The starting design was a nanobody directed against an aldolase from Alphaproteobacteria. It sat along a helical stretch of the target and the loop that follows it, with CDR3 against the helices, CDR2 against the loop and CDR1 between them.

Target sequence: MNTFDERKKGFESKYQRDQEVEFKVRANRNKLLAQWAAEILNPENIDEYIKEVRVSDLEKPGDDDIIDKLINDFEKKSVNISKEEIINKIELFESEARSIVSKQS

Starting design: QVQLVESGGGLVRPGGSLRLSCAASGSISGISFMGWYRQAPGKQRELVARIASTGVTKYADSVKGRFTISRDNAKNAVYLQMNSLKPEDTAVYYCNALKLRLDPQEYWGQGTQVTVSS

Folding the sequences together gives this model.
């Protein structure tokens, strides 16, 4: 295997690892976000609520569906939490999720 | 090892009051929810009341207006003030604590008997 082939294999392996990292980061972020929302809402079934929130992110790229889900849930319970605060929490929990995933690597 | 230790159960006449207490033994932080469940003979365990670290409460419909849950986050303790007790409240009451993180941990007490009888 020549040096060019060794570089190509290194690039492909890094790309696969980067995709796995981003998947894990997003999964952990959404779980942390769901747990935060559950602590505010105190839902009847905590585990089911966390699953609901995580599922809301599965269909479309971006964060609009999970943000809309949380806005609606907070409005139904008359909780005064703005879209801006939800976006701030997403950023915070993404940072936490990256730290968690980096420790697992 | 974390253990939840309940106290305050007992025998009381209808219309009476009891106050249940529960505290975590050992070192624990970040408890998301604390609460009380009960199980009467021949019935499934049911939620009585749950309080989040934020202070947000939830009550079973059968106890609303009669029971009040509160918590002391510094002591990792939860309390249930039970007023206007009815024979239907007779059960073993279990303390529960739930720590939410990516690896959730749930803790249960051994239970304390509450008996409401003439």
């Amino acid at each position: 295997m020549n040096t060019f082939d060794e570089r190509k294999k290194g690039f492909e392996s890094k790309y696969q690892r980067d995709q796995e990292v981003e998947f894990k980061v997003r999964a952990n972020r959404n779980k942390l976000l769901a747990q935060w929302a559950a602590e505010i809402l105190n839902p009847e079934n905590i585990d089911e609520y966390i699953k609901e929130v995580r599922v809301s992110d599965l269909e479309k790229p971006g964060d609009d569906d999970i943000i809309d889900k949380l806005i609606n849930d907070f409005e139904k319970k008359s909780v005064n939490i703005s879209k801006e605060e939800i976006i701030n929490k997403i950023e915070l929990f993404e940072s936490e999720a990256r730290s968690i995933v980096s420790k697992q690597s | 090892q974390v253990q939840l230790v309940e106290s305050g159960g007992g025998l009381v006449r209808p219309g009476g009051s009891l106050r249940l207490s529960c505290a975590a033994s050992g070192s624990i932080s970040g408890i998301s929810f604390m609460g009380w469940y009960r199980q009467a003979p021949g019935k499934q365990r049911e939620l009585v009341a749950r309080i989040a670290s934020t202070g947000v409460t939830k009550y079973a419909d059968s106890v609303k207006g009669r029971f009040t849950i509160s918590r002391d986050n510094a002591k990792n303790a939860v309390y249930l003030q039970m007023n206007s007790l009815k024979p239907e409240d007779t059960a073993v009451y279990y303390c529960n604590a739930l720590k939410l993180r990516l690896d959730p941990q749930e803790y249960w007490g051994q239970g304390t008997q509450v008996t409401v009888s003439s």

Residues are numbered sequentially along each chain, not by an antibody scheme. All structures and binding outcomes described here were computed rather than measured.

The target's Glu39 was hydrogen-bonded by the binder's Ser32, Ser53 and Thr54, and its Asn42–Glu44 loop was held by Arg50, Val56 and Lys58. The binder's Phe33, Leu98 and Leu100 gathered around the target's Ile46, while Arg101 and Leu102 reached the target's Gln35 and Lys31. Each candidate was made from, and compared with, the best design so far, called the template.

The first candidate, F33S in CDR1 with R50Q in CDR2, behaved in the predictions as a severely compromised binder. Phe33 had rested against the target's Glu39, Asn42 and Ile46, and Arg50 had hydrogen-bonded to its Asn42 and the backbone of Pro43 and Glu44. No reliable pose emerged with the smaller side chains, and their separate effects could not be distinguished.

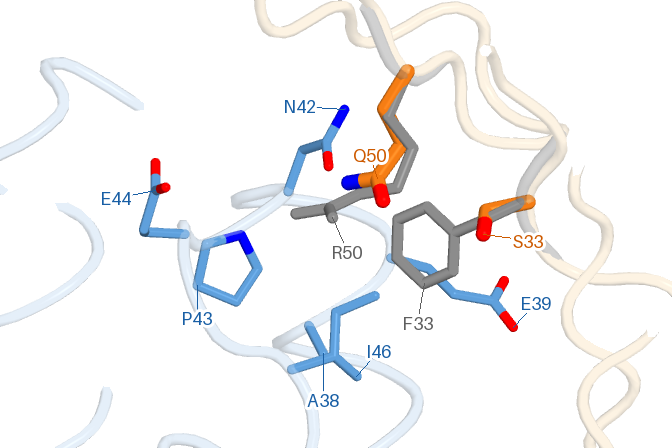
F33S and R50Q laid onto the earlier pose near the target's Glu39, Asn42 and Ile46, with old side chains gray, new ones orange and target residues blue. These views use one predicted model apiece and draw its polar contacts as dashes; a bond that most other predictions lack is treated as absent in the text.

The CDR3 variant L102R looked, as modelled, like a worse binder than the template. Leu102 had lain against the target's Asn28, Lys31, Leu32 and Ile100, with a backbone hydrogen bond to Lys31. Arginine only grazed the target's Glu96, and neighbouring Arg101 traded its bond to Gln35 for a salt bridge with Glu39. A positive charge may have been unwelcome on this partly hydrophobic patch beside a lysine.

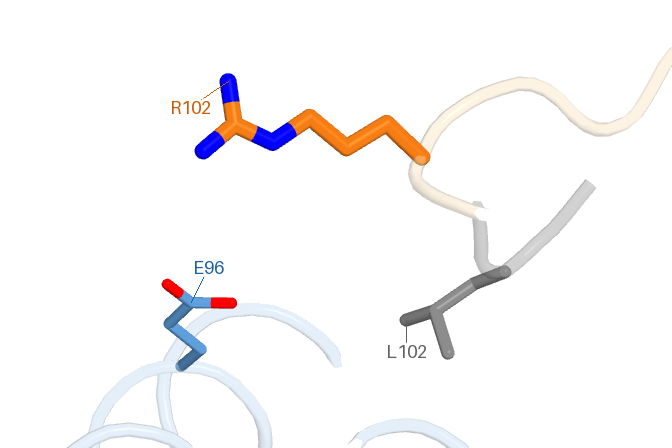
L102R near the target's Glu96, with the old binder laid onto the new pose.

For K58R, in CDR2, the predicted consequence for complex formation was a gain. Lys58 had formed a salt bridge with the target's Glu44. Arginine gave that up but stayed against Glu44, added contact with Pro43 and hydrogen-bonded to the backbone of Asn42. Its broad guanidinium group apparently suited the loop, despite the like charge of the target's nearby Lys77. This candidate became the template.

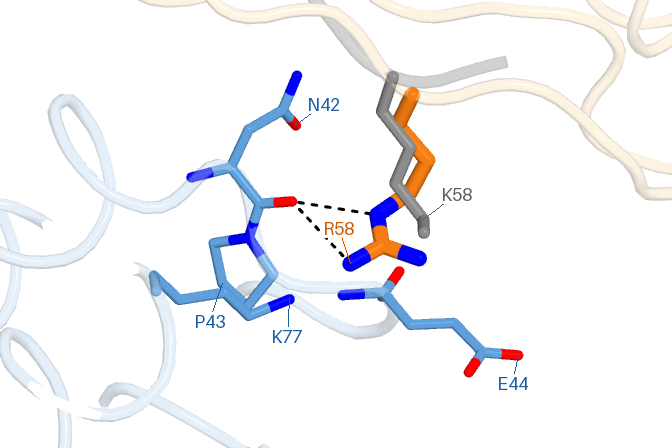
K58R beside the target's Asn42, Pro43, Glu44 and Lys77.

When R58I was combined with L98G in CDR3, the computed result was a large loss of binding. Isoleucine touched the target's Asn42 and Glu44 but could not supply arginine's hydrogen bond, and glycine abandoned Leu98's light contact with Ile46. The binder's Phe33 also lost its hold on Glu39 and Asn42, suggesting a wider disturbance to which either replacement might have contributed.

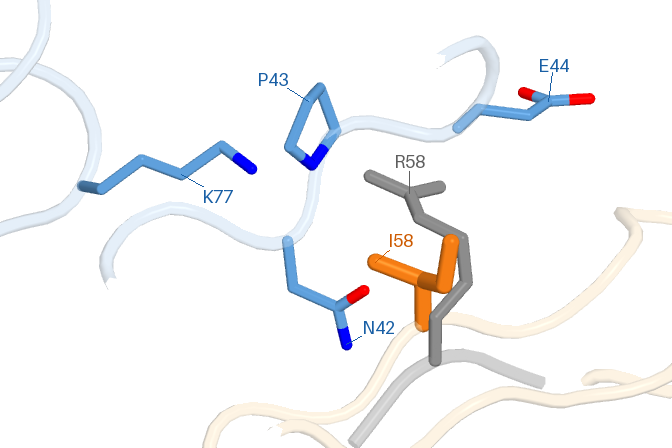
R58I beside the target's Asn42, Pro43 and Glu44.

The CDR3 mutant carrying L98Y and L100M was expected to bind about as the template did. Tyrosine leaned on the target's Ile46 and hydrogen-bonded to Asp47. Methionine exchanged Leu100's contact with Ile46 for the target's Ala38, Glu39 and Ile50, while staying against Gln35. These additions may have been offset as the binder's Leu102 lost side-chain contact with Asn28 and Lys31.

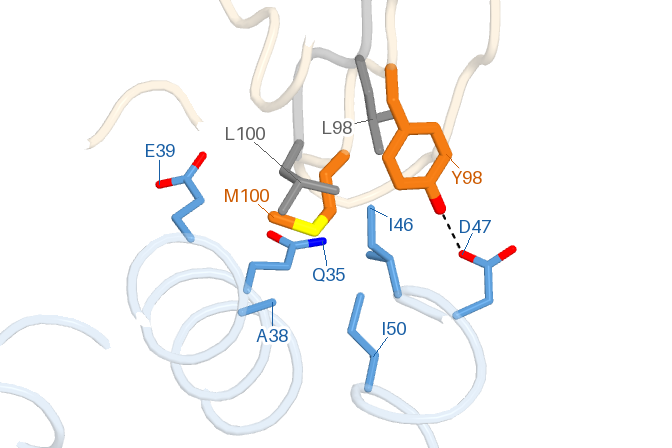
L98Y and L100M among the target's Gln35, Ile46, Asp47 and Ile50.

Next to the template, the CDR2 variant S53K was predicted to bind about equally well. In the template, Ser53 only brushed the target's Glu39, whereas lysine formed a salt bridge with it. Exposed ion pairs often barely repay the cost of displacing water, which could explain the lack of benefit.

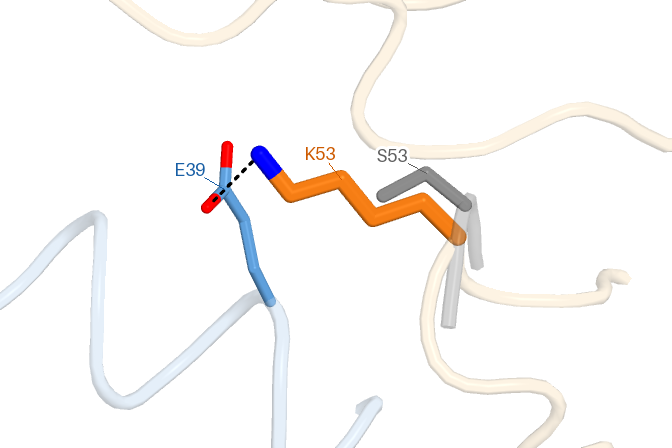
S53K beside the target's Glu39.

Variant L100W behaved computationally as a compromised binder. Tryptophan kept leucine's contacts with the target's Gln35 and Ile46 and reached Ile50, and the binder gained contacts with Ala38 and Glu39. However, its Arg50 lost the hydrogen bond to the target's Glu44 backbone. The bulky ring may have shifted the binder at the expense of its grip on the loop.

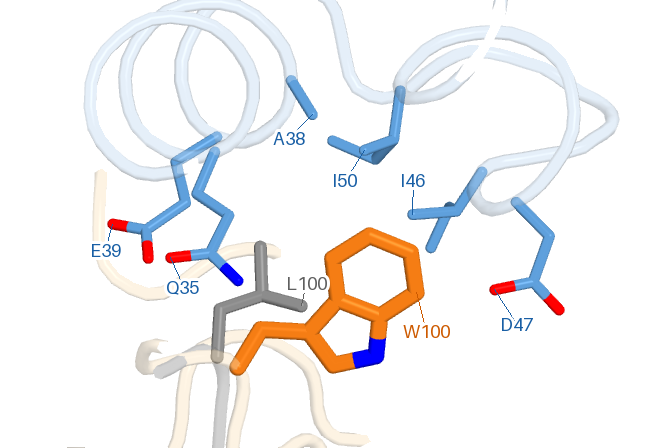
L100W among the target's Gln35, Ile46 and Ile50.

The L102G candidate looked neither better nor worse than the template in predicted binding. Glycine gave up leucine's contacts and merely skimmed the target's Lys31 and Gln35. Meanwhile, the binder's Leu100 reached Ile50 and took over from Arg101 in backbone bonding to Gln35. Leu102 thus seemed dispensable, implying that arginine's penalty had come from something it introduced.

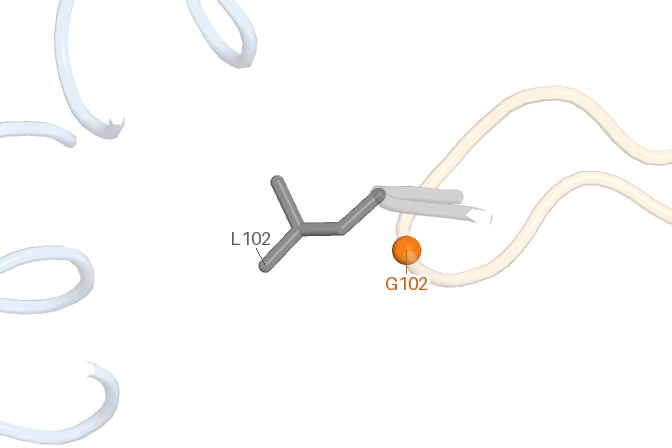
L102G with the old binder laid onto the new pose, and no target residue close enough to be drawn.

S32N, in CDR1, made no clear difference to modelled complex formation. Asparagine lay against the target's Glu39 and hydrogen-bonded to it, as serine had, so either small polar donor seemed adequate. Added contacts from the binder's Ala52 and Ser53 to Glu39 brought no evident advantage.

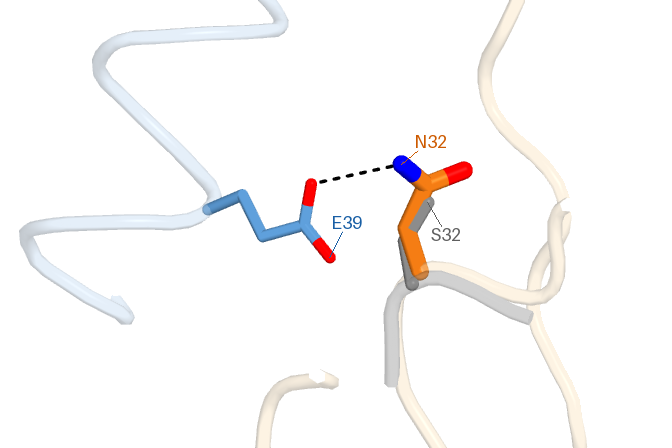
S32N beside the target's Glu39.

For R50Y together with R58H, the prediction was a large loss relative to the template. Both arginines had donated hydrogen bonds to the backbone of the target's loop, and no credible complex was obtained without them. Rigid rings probably could not reproduce that reach, although the pairing concealed each one's share.

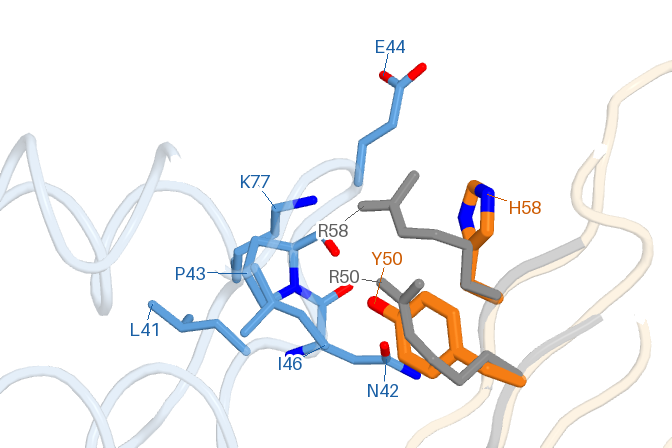
R50Y and R58H laid onto the earlier pose beside the target's Asn42, Pro43, Glu44 and Ile46.

The CDR3 mutant D103Q was expected to bind much as the template did. Neither aspartate nor glutamine made lasting contact with the target, so the charge here appeared to matter little.

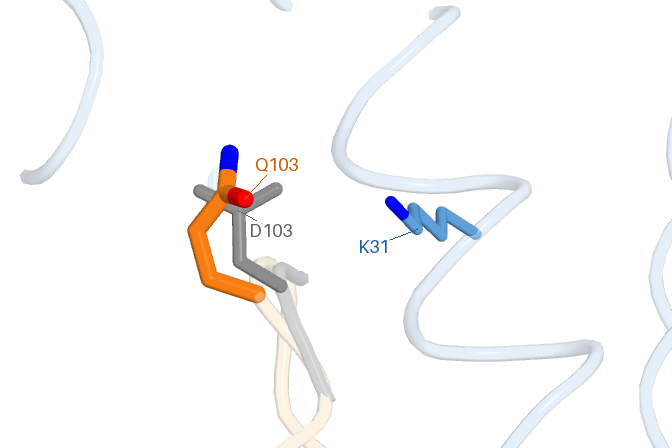
D103Q near the target's Lys31.

Compared with the template, L102I bound about equally well in the calculations. Isoleucine retained the contacts with the target's Asn28, Leu32 and Ile100 and the backbone bond to Lys31, as befitted a conservative exchange at a tolerant position.

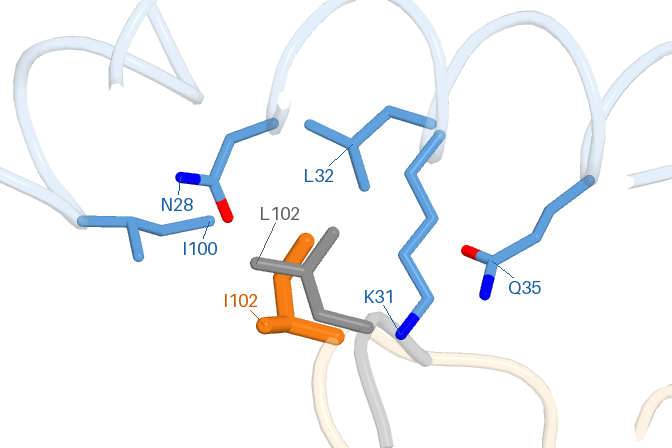
L102I among the target's Asn28, Lys31, Leu32 and Ile100.

Variant R101L was modelled as an impaired binder. Leucine rested against the target's Gln35, but the backbone hydrogen bond that Arg101 had made there disappeared, and the binder's Leu102 let go of Asn28 and Lys31. Since comparable losses were tolerated with L102G, the contacts did not fully explain this result.

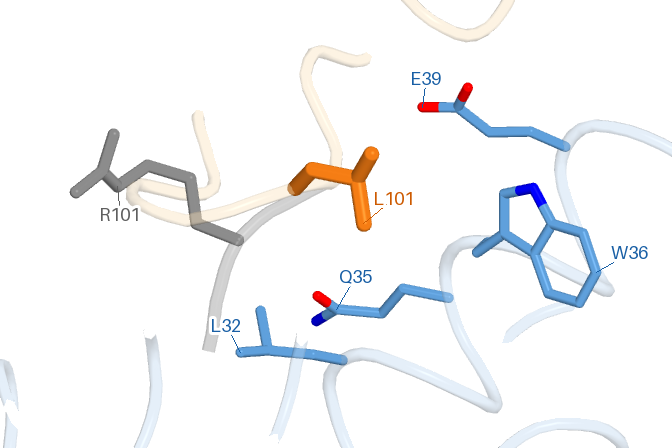
R101L near the target's Leu32, Gln35, Trp36 and Glu39.

The R50I candidate looked, by prediction, like a far worse binder than the template, and its placement on the target was uncertain. Isoleucine's side chain could make none of arginine's hydrogen bonds to the target's Asn42–Glu44 loop. As a lone replacement, it offered direct evidence that Arg50 anchored the modelled interface.

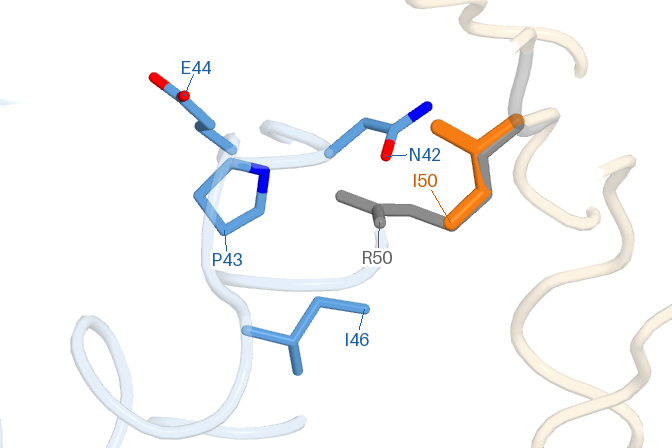
R50I laid onto the earlier pose beside the target's Asn42, Pro43, Glu44 and Ile46.

For S53T with L98D, the computed effect on complex formation was a large loss, leaving no dependable pose. Ser53 and Leu98 had only lightly touched the target's Glu39 and Ile46, respectively. A carboxylate beside hydrophobic Ile46 and the target's acidic Asp47 was a plausible cause, but threonine could not be excluded.

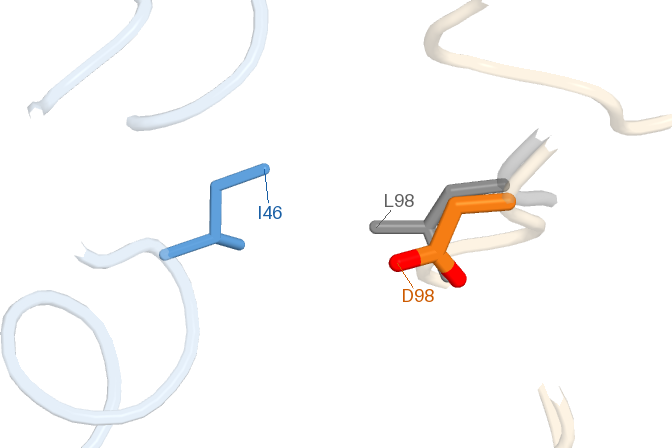
L98D laid onto the earlier pose beside the target's Ile46.

With R58N, predicted binding fell below that of the template. Asparagine preserved the hydrogen bond to the target's Asn42 backbone but lost contact with Pro43 and Glu44. Together with the lysine comparison, this suggested that position 58 did best when it both made that bond and covered the loop.

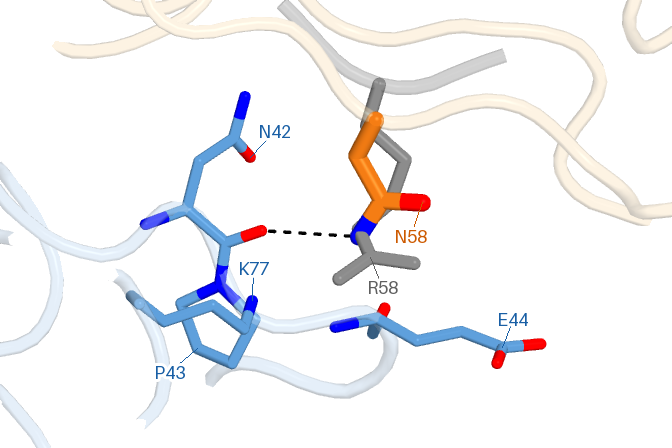
R58N beside the target's Asn42, Pro43 and Glu44.

The mutant combining A52G in CDR2 with L100S was expected to bind far less avidly than the template, and could not be placed reliably. Ala52 had sat at the fringe of the target's Glu39 and Asn42, and Leu100 against Gln35 and Ile46. Lost hydrophobic cover, a more flexible CDR2, or both could have been responsible.

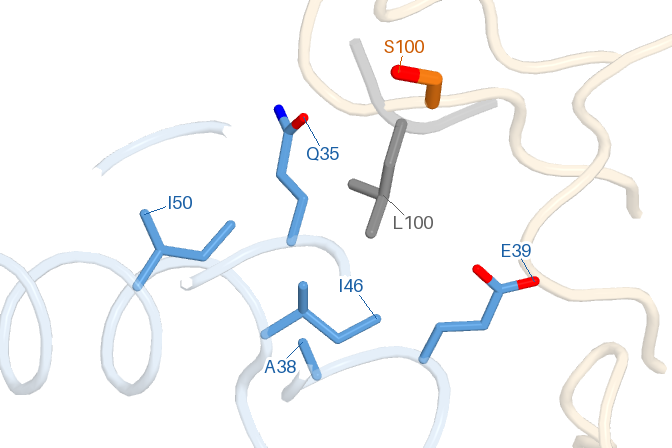
L100S near the target's Gln35, Ile46 and Ile50.

Next to the template, the CDR2 variant with S53N and V56A was predicted to bind better. Asparagine settled against the target's Glu39, which serine had only brushed. Alanine shed valine's side-chain contact with Asn42 but kept the backbone hydrogen bond. The binder's Ala52 and Thr54 also closed on Glu39, and Thr54 on Ile40, suggesting a snugger CDR2. Neither replacement could be credited alone, and both entered the template.

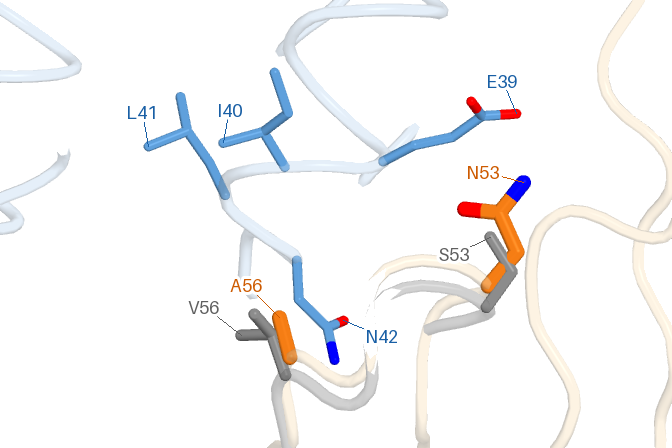
S53N and V56A beside the target's Glu39, Ile40 and Asn42.

Variant I51V, also in CDR2, behaved in the model as a binder equivalent to the template. Both residues made only glancing contact with the target's Asn42, so removing a carbon apparently changed little.

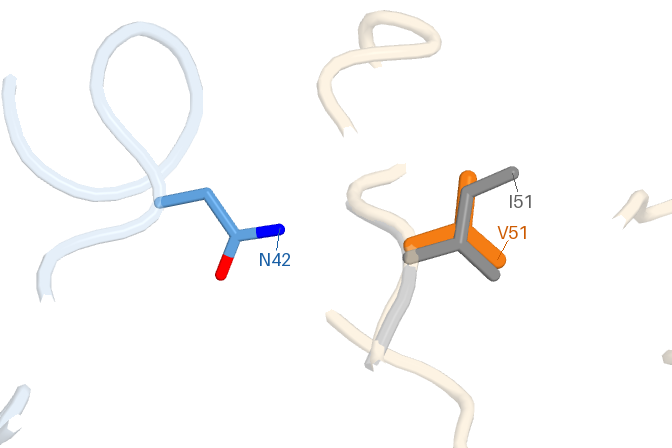
I51V near the target's Asn42.

The best design overall therefore carried K58R, S53N and V56A. It had a confidently modelled interface and was predicted to bind far better than the starting design.

Final design: QVQLVESGGGLVRPGGSLRLSCAASGSISGISFMGWYRQAPGKQRELVARIANTGATRYADSVKGRFTISRDNAKNAVYLQMNSLKPEDTAVYYCNALKLRLDPQEYWGQGTQVTVSS

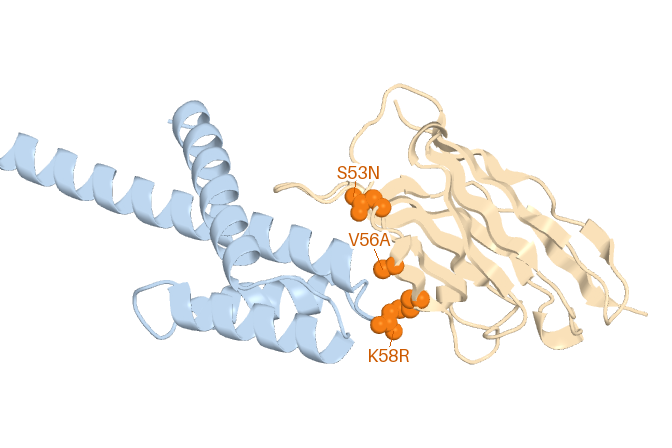
The final complex, with the target pale blue, the binder pale orange and side chains that differ from the start as orange spheres.

Against this target, the predictions favoured arginines at binder positions 50 and 58, long enough to cover the Asn42–Glu44 loop and donate hydrogen bonds to its backbone. Around the target's Glu39 they favoured a close fit, with a small polar residue at binder position 32 and Asn53 paired with Ala56; an extra salt bridge added nothing evident. Over the target's Ile46 they supported keeping the binder's Phe33, a sizeable uncharged residue at 98 and a medium hydrophobic one at 100, although tiny or acidic replacements there were tested only in pairs. Arg101 was worth retaining, while positions 51, 102 and 103 allowed some latitude. The predictions argued against replacing Arg50, shortening Arg58, placing tryptophan at 100 or leucine at 101, and introducing arginine at 102.